# Mutating a nanobody against 2-methylisocitrate lyase

The surface this nanobody covered on bacterial 2-methylisocitrate lyase consisted mainly of a loop near the start of the target chain and the helix that follows it. Both mix hydrophobic side chains with charged ones, and the loop also offers exposed backbone for hydrogen bonding.

Target sequence: MDAGADMLFPEAITELSMYRRFADVAQVPILANITEFGATPLFTTDELRSANVAMALYPLSAFRAMNRAAEKVYTVLRQEGTQKNVIDIMQTRNELYESINTTSSKRSWTRCTGIKNRSL

Starting nanobody: QVQLVESGGGLVQAGGSLRLSCVVSGSTENAKLVGWYRQAPGKQRELVAAISPDGRTIYVDSVKGRFTISKDNAKKTVYLQMNSLKPEDTADYFCNLMRASPYPNNVWGQGTQVTVSS

This is the structural model for those sequences.
Amino acid sequence: MDAGADMLFPEAITELSMYRRFADVAQVPILANITEFGATPLFTTDELRSANVAMALYPLSAFRAMNRAAEKVYTVLRQEGTQKNVIDIMQTRNELYESINTTSSKRSWTRCTGIKNRSL
Amino acid sequence: QVQLVESGGGLVQAGGSLRLSCVVSGSTENAKLVGWYRQAPGKQRELVAAISPDGRTIYVDSVKGRFTISKDNAKKTVYLQMNSLKPEDTADYFCNLMRASPYPNNVWGQGTQVTVSS
């Protein structure tokens, strides 16, 4: 089991080339924490790969988006008295059923939470 | 248990120099780098420089040529020599030990304040 694989997790990196330098100096795989509203620019997976980053983490991206969507639905309900004008940001019944099916949750989870390990 | 204690901060005029010290106590055999970070008021913490056990260094562009990171293994101390200081260098400076294992992968000191007046 490789759950304890040794990786360096340099915090608050602001330049793409620094990941490459950390990888060279530390001689262990680098994990990049790509968090909104922090010091680190939102580098693309292609940019991170080019800088020899082994893994990227997106700890709050989907969660922040879900909360914002919920806020929008309740705002429209309060202001307009109906949700009809925000249906386009909702899952259909069929999409929701597929998302909550626990026997296929790994594939459904990937669609819901993004692509953590596959982005590298 | 690893602990880091920074010292050497203070008030200095623009163009001046200051040397920060970070004393590392406890087990360091797993350390990959010891670094200096800084955090200006209202801003996010950012890397400044780092040094490996074998003496290789990392600097961010904004401090290259002005700051020098070094170490004294006998004293278990990492230094940041800051020359040609500018008002934008004003920040809390933190020492950080980076290791691949065990958790936590980053150990932080308490920080030392540097204020550069114009």

All structures and outcomes here are model predictions, untested by experiment. Residues are numbered sequentially along each chain, without an antibody numbering scheme. Mutations are always in the binder, and each variant was compared with the parent sequence, meaning the best design up to that point.

## M98→K and S101→N

The interface after these CDR3 mutations was predicted to be far less stable. M98 had rested against target P10 and F22, and S101 had hydrogen-bonded to target D6. The variant could not be placed reliably, so its contacts are unknown, though a charge in that hydrophobic spot is a plausible culprit.

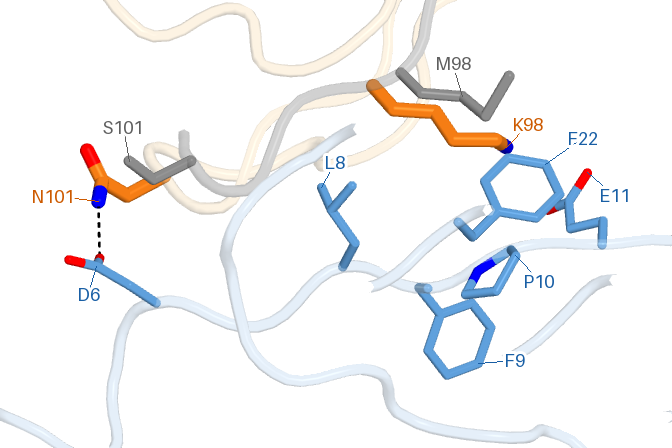
M98→K and S101→N near target D6, P10 and F22, with old side chains gray, new ones orange and target residues blue. Here and below, any dashes link polar atoms that lie close in one sampled model; only those that persist from model to model count as bonds in the text.

## L33→H and R99→K

Predicted binding weakened with this pair. In CDR1, L33 had leaned on target F22 and V25, whereas histidine met target L8 in a shifted pose. Binder K32 lost L8, and T57 lost its backbone bond to target R21. Position 99 stayed marginal.

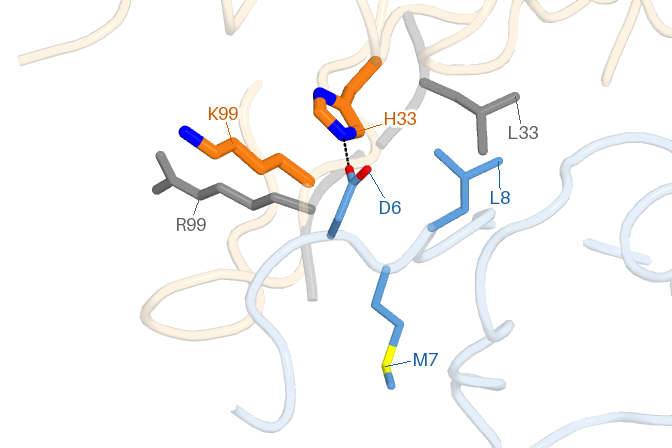
L33→H and R99→K near target D6, M7 and L8, with the old binder overlaid on the new pose.

## T57→R and Y59→F

With these CDR2 mutations, the binder matched the parent sequence in the predictions. The backbone hydrogen bond to target R21 passed from position 57 to 59, and the new arginine found no lasting partner, suggesting an even trade.

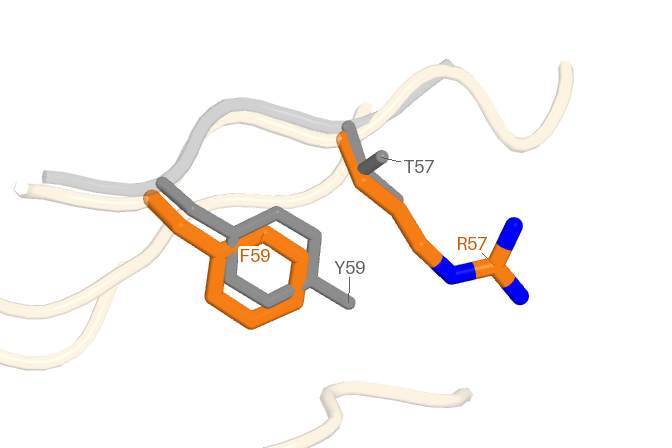
T57→R and Y59→F, with no target residue close enough to draw.

## L33→T and R99→K

This variant and the parent sequence were expected to bind about equally. Like histidine, threonine met target L8 in a shifted pose, but the bond from binder T57 to target R21 survived. Both variants carried K99, so the smaller residue at 33 appeared easier to accommodate.

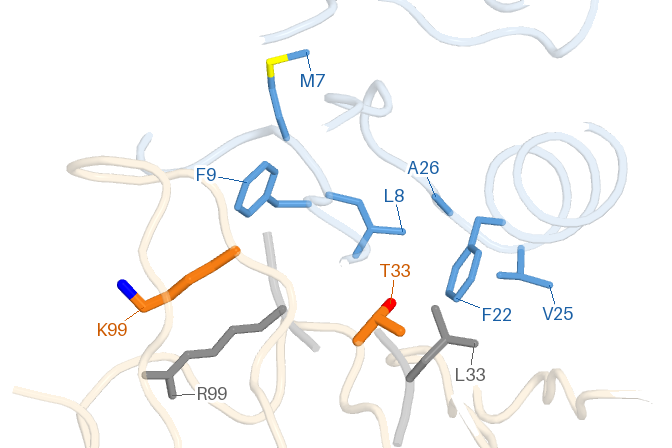
L33→T and R99→K near target L8, F22 and V25.

## Y59→F and P102→R

The modelled interface became more stable, and this variant became the parent sequence. P102 had made no lasting contact, while arginine brushed target G4, D6 and F9. Binder S101 traded its bond to target D6 for a backbone pairing with M7, and binder P104 settled against target F9. F59 stayed peripheral. A better-seated CDR3 may explain the gain, though neither mutation was tested alone.

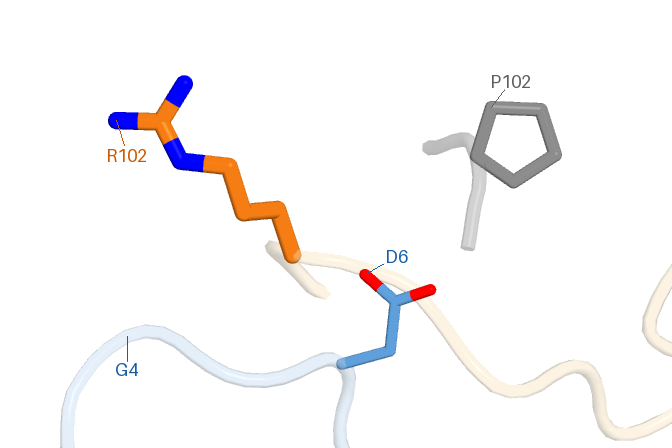
P102→R near target G4 and D6, with the old binder overlaid on the new pose.

## I58→A and S101→T

Predicted binding fell sharply. I58 had covered M18, F22 and V25 on the target helix, which alanine was too short to do. T101 kept the backbone pairing with target M7, so lost hydrophobic burial at 58 is the likelier cause.

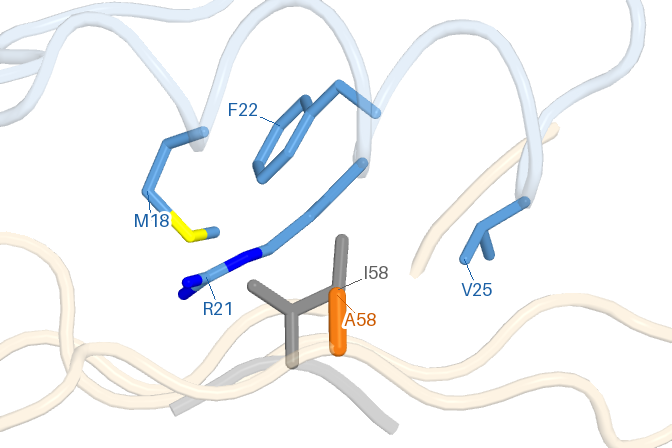
I58→A beside target M18, R21, F22 and V25.

## R56→K and R99→G

With these mutations, the binder was predicted to underperform the parent sequence. K56 still touched target V25 but lacked arginine's hydrogen bond to the D24 backbone. G99 gained a backbone bond to target F9, though glycine's flexibility may have loosened CDR3.

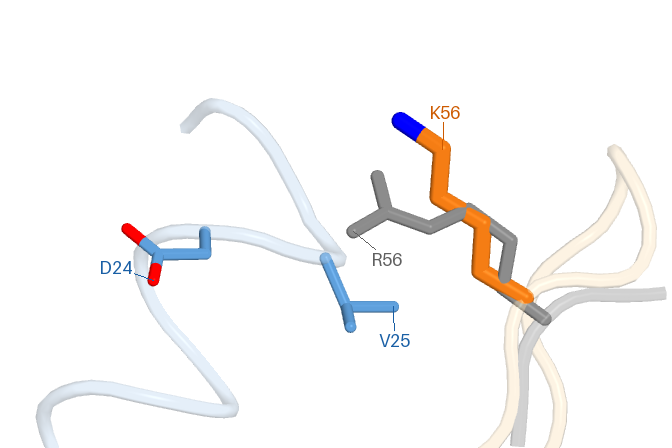
R56→K beside target D24 and V25.

## R99→E and S101→E

This variant was expected to bind more weakly than the parent sequence. E99 still grazed target M7 and L8, and E101 kept the backbone pairing with M7. Extra negative charge near target D6 may have been unfavorable, and binder R56 also ended up near the like-charged target R21.

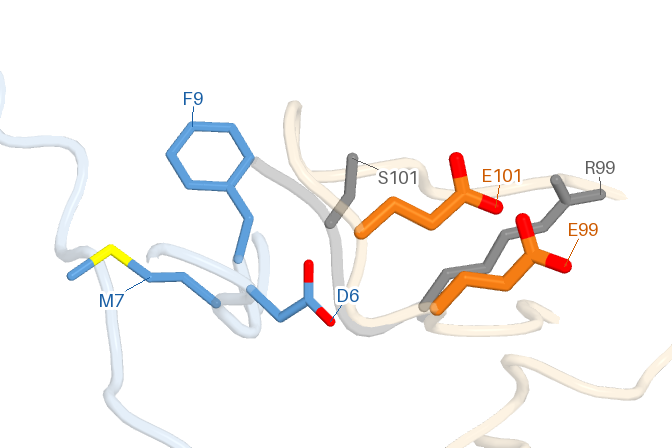
R99→E and S101→E near target D6, M7 and F9.

## S52→N, R99→V and S101→G

The computed interface was about as stable as before. S52 had only skimmed target V25, whereas asparagine lay against it and bonded to its backbone. V99 and G101 preserved their predecessors' contacts. Losses elsewhere, including binder N106's bond to target E11, perhaps offset the gain.

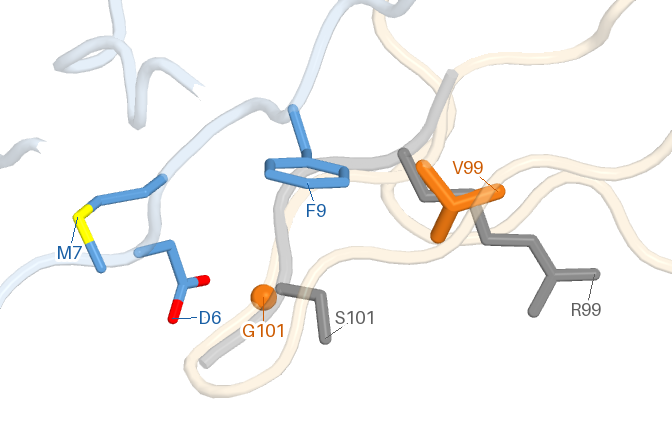
R99→V and S101→G near target D6, M7 and F9.

## F59→Y and S101→G

Predicted binding was essentially unchanged. The restored tyrosine only grazed target M18, and glycine kept the pairing with target M7, which needs no side chain. Binder N106 again lost its bond to target E11 without evident cost.

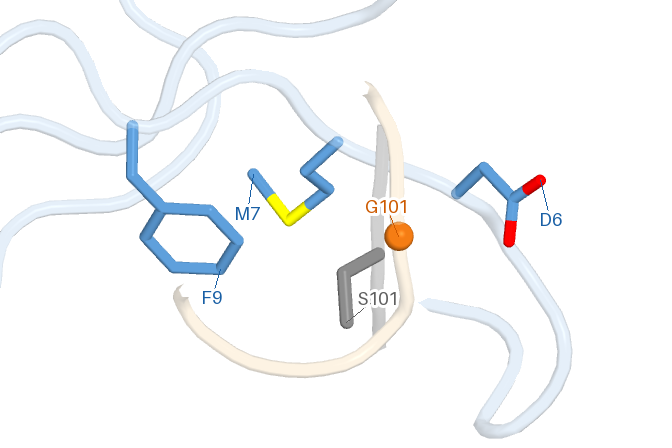
S101→G near target D6, M7 and F9.

## R56→H and Y103→M

In the predictions, this binder matched the parent sequence. H56 kept target V25 but gave up the D24 backbone bond, which therefore looked dispensable. Y103 had only brushed target F9, so little was lost when methionine made no lasting contact.

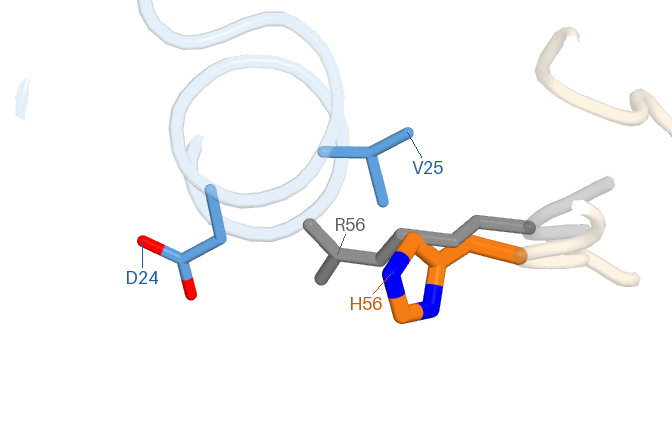
R56→H beside target D24 and V25.

## K32→L and A100→N

Against the parent sequence, this variant was expected to bind more weakly. L32 retained target L8 but lost A26. N100 hydrogen-bonded to target D6, which alanine had only skimmed, yet binder M98 and P104 lost target P10 and F9. The new bond may have come at the expense of CDR3's hydrophobic fit.

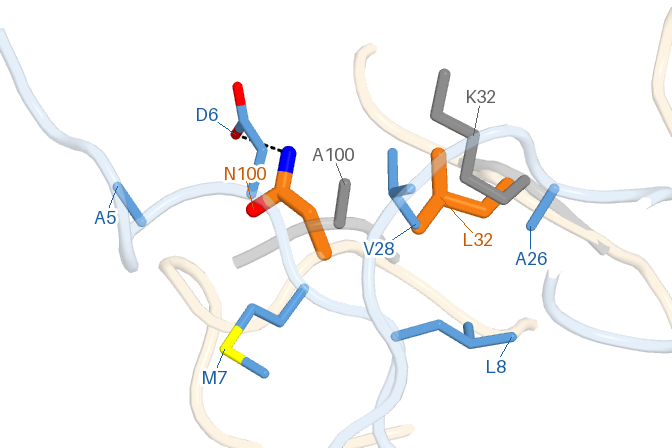
K32→L and A100→N near target D6, L8 and A26.

## N30→Y, K32→M and R56→F

The modelled interface was far less stable. Y30 lost asparagine's slight contact with target D6, M32 exchanged target A26 for V28, and F56 kept target V25 without the D24 bond. Binder P104 also left target F9. These modest changes do not fully explain so large a drop.

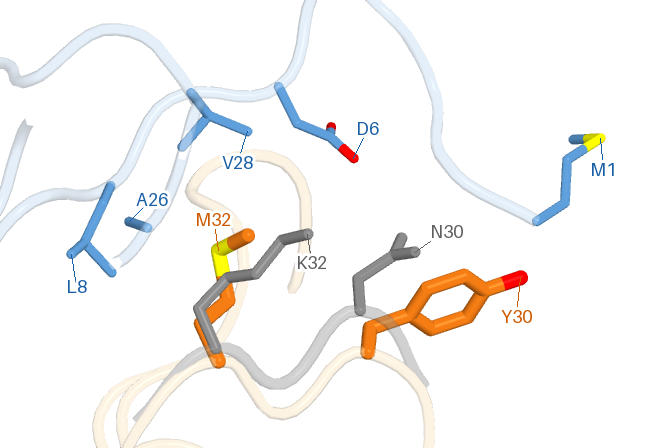
N30→Y and K32→M near target D6, L8, A26 and V28.

## E29→S, S52→F and S101→G

Predicted binding improved, and all three mutations entered the parent sequence. Where S52 had skimmed target V25, phenylalanine spread across F22, V25 and A26, while binder P104 gained target M7 and L8. Position 29 stayed out of contact and G101 kept its backbone pairing. Aromatic cover of the helix is the likeliest explanation, although F52 was never isolated.

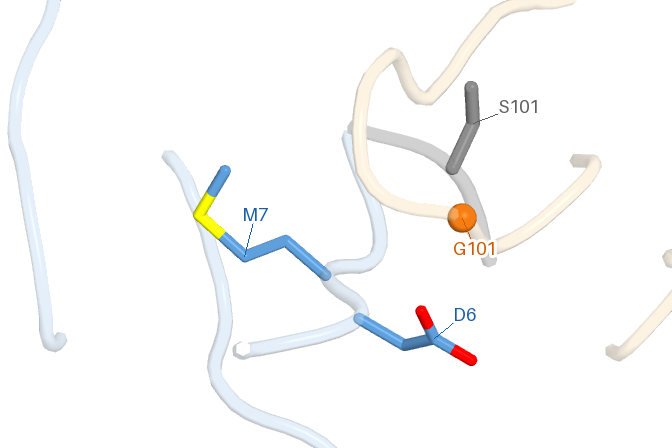
S101→G near target D6 and M7, with the old binder overlaid on the new pose.

## L33→A and N105→S

With this pair, the binder was predicted to outperform the parent sequence and replaced it. Alanine gave up leucine's contacts with target L8 and F22, position 105 had no steady contact either way, and binder V60 gained target E15. The contacts hardly explain the improvement, though a smaller residue at 33 may have left more room for F52.

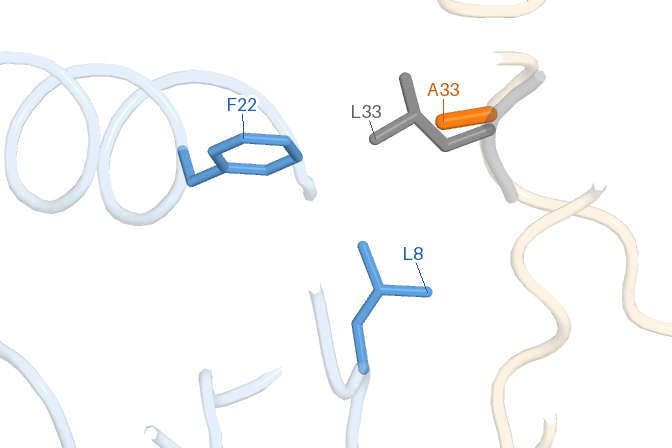
L33→A near target L8 and F22.

## F59→I and S105→A

This variant was expected to bind far more weakly than the parent sequence. F59 had only grazed target E15 and M18, while I59 took over T57's backbone bond to target R21. Binder L47 lost target M18 and its backbone pairing with A12, despite a new salt bridge from binder D61 to R21. With 105 still out of contact, the aromatic ring at 59 may have been supporting this region.

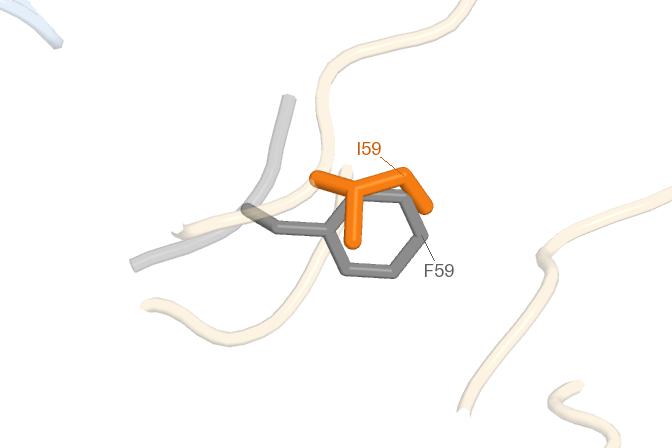
F59→I, with no target residue close enough to draw.

## R56→L and N106→L

The computed interface became less stable. L56 kept target V25, but L106 could not reproduce asparagine's hydrogen bonds to target E11 and the F9 backbone. Binder Y37 also lost E11. Weaker anchoring of the target loop is the more likely cause.

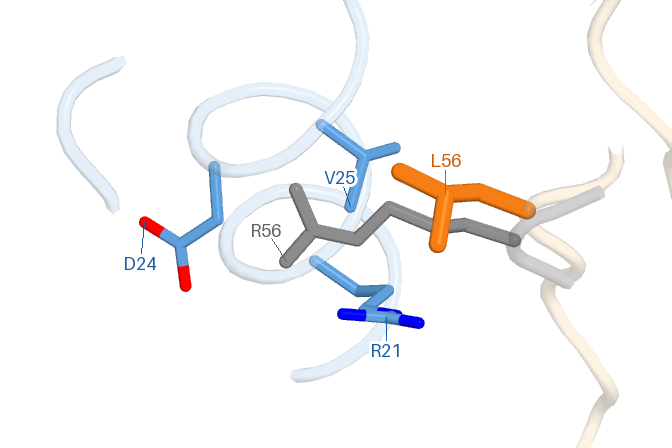
R56→L near target R21, D24 and V25.

## The resulting design

The best design carried E29→S, L33→A, S52→F, Y59→F, S101→G, P102→R and N105→S. It was predicted to bind far better than the starting nanobody, with moderate confidence in the modelled interface.

Final nanobody: QVQLVESGGGLVQAGGSLRLSCVVSGSTSNAKAVGWYRQAPGKQRELVAAIFPDGRTIFVDSVKGRFTISKDNAKKTVYLQMNSLKPEDTADYFCNLMRAGRYPSNVWGQGTQVTVSS

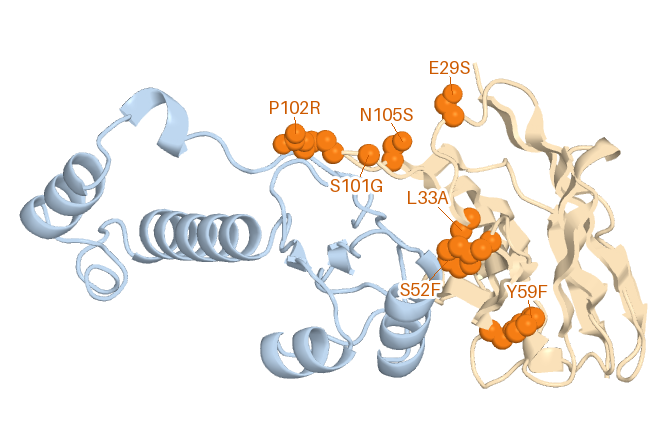
The final complex, with the target pale blue, the binder pale orange and side chains that differ from the start as orange spheres.

## What this target wants

The predictions favor hydrophobic cover for target M18, F22, V25 and A26, supplied by binder L47, I58 and an aromatic residue at 52. Binder M98 bridged helix and loop by touching target L8, P10 and F22. Beside these, the models favor a small residue at 33 and an aromatic one at 59.

Along the target loop, they favor hydrogen bonds to the backbone: binder Y37 to E11, L47 to A12, G101 to M7, R102 to A3 and N106 to F9. Binder P104 added hydrophobic contact with target M7, L8 and F9.

Since mutations always came in groups, the warnings are inferences. The predictions argue against a charge at 98, shortening I58, histidine at 33, isoleucine at 59, acidic residues at 99 and 101 together, and hydrophobic replacements for K32 or N106.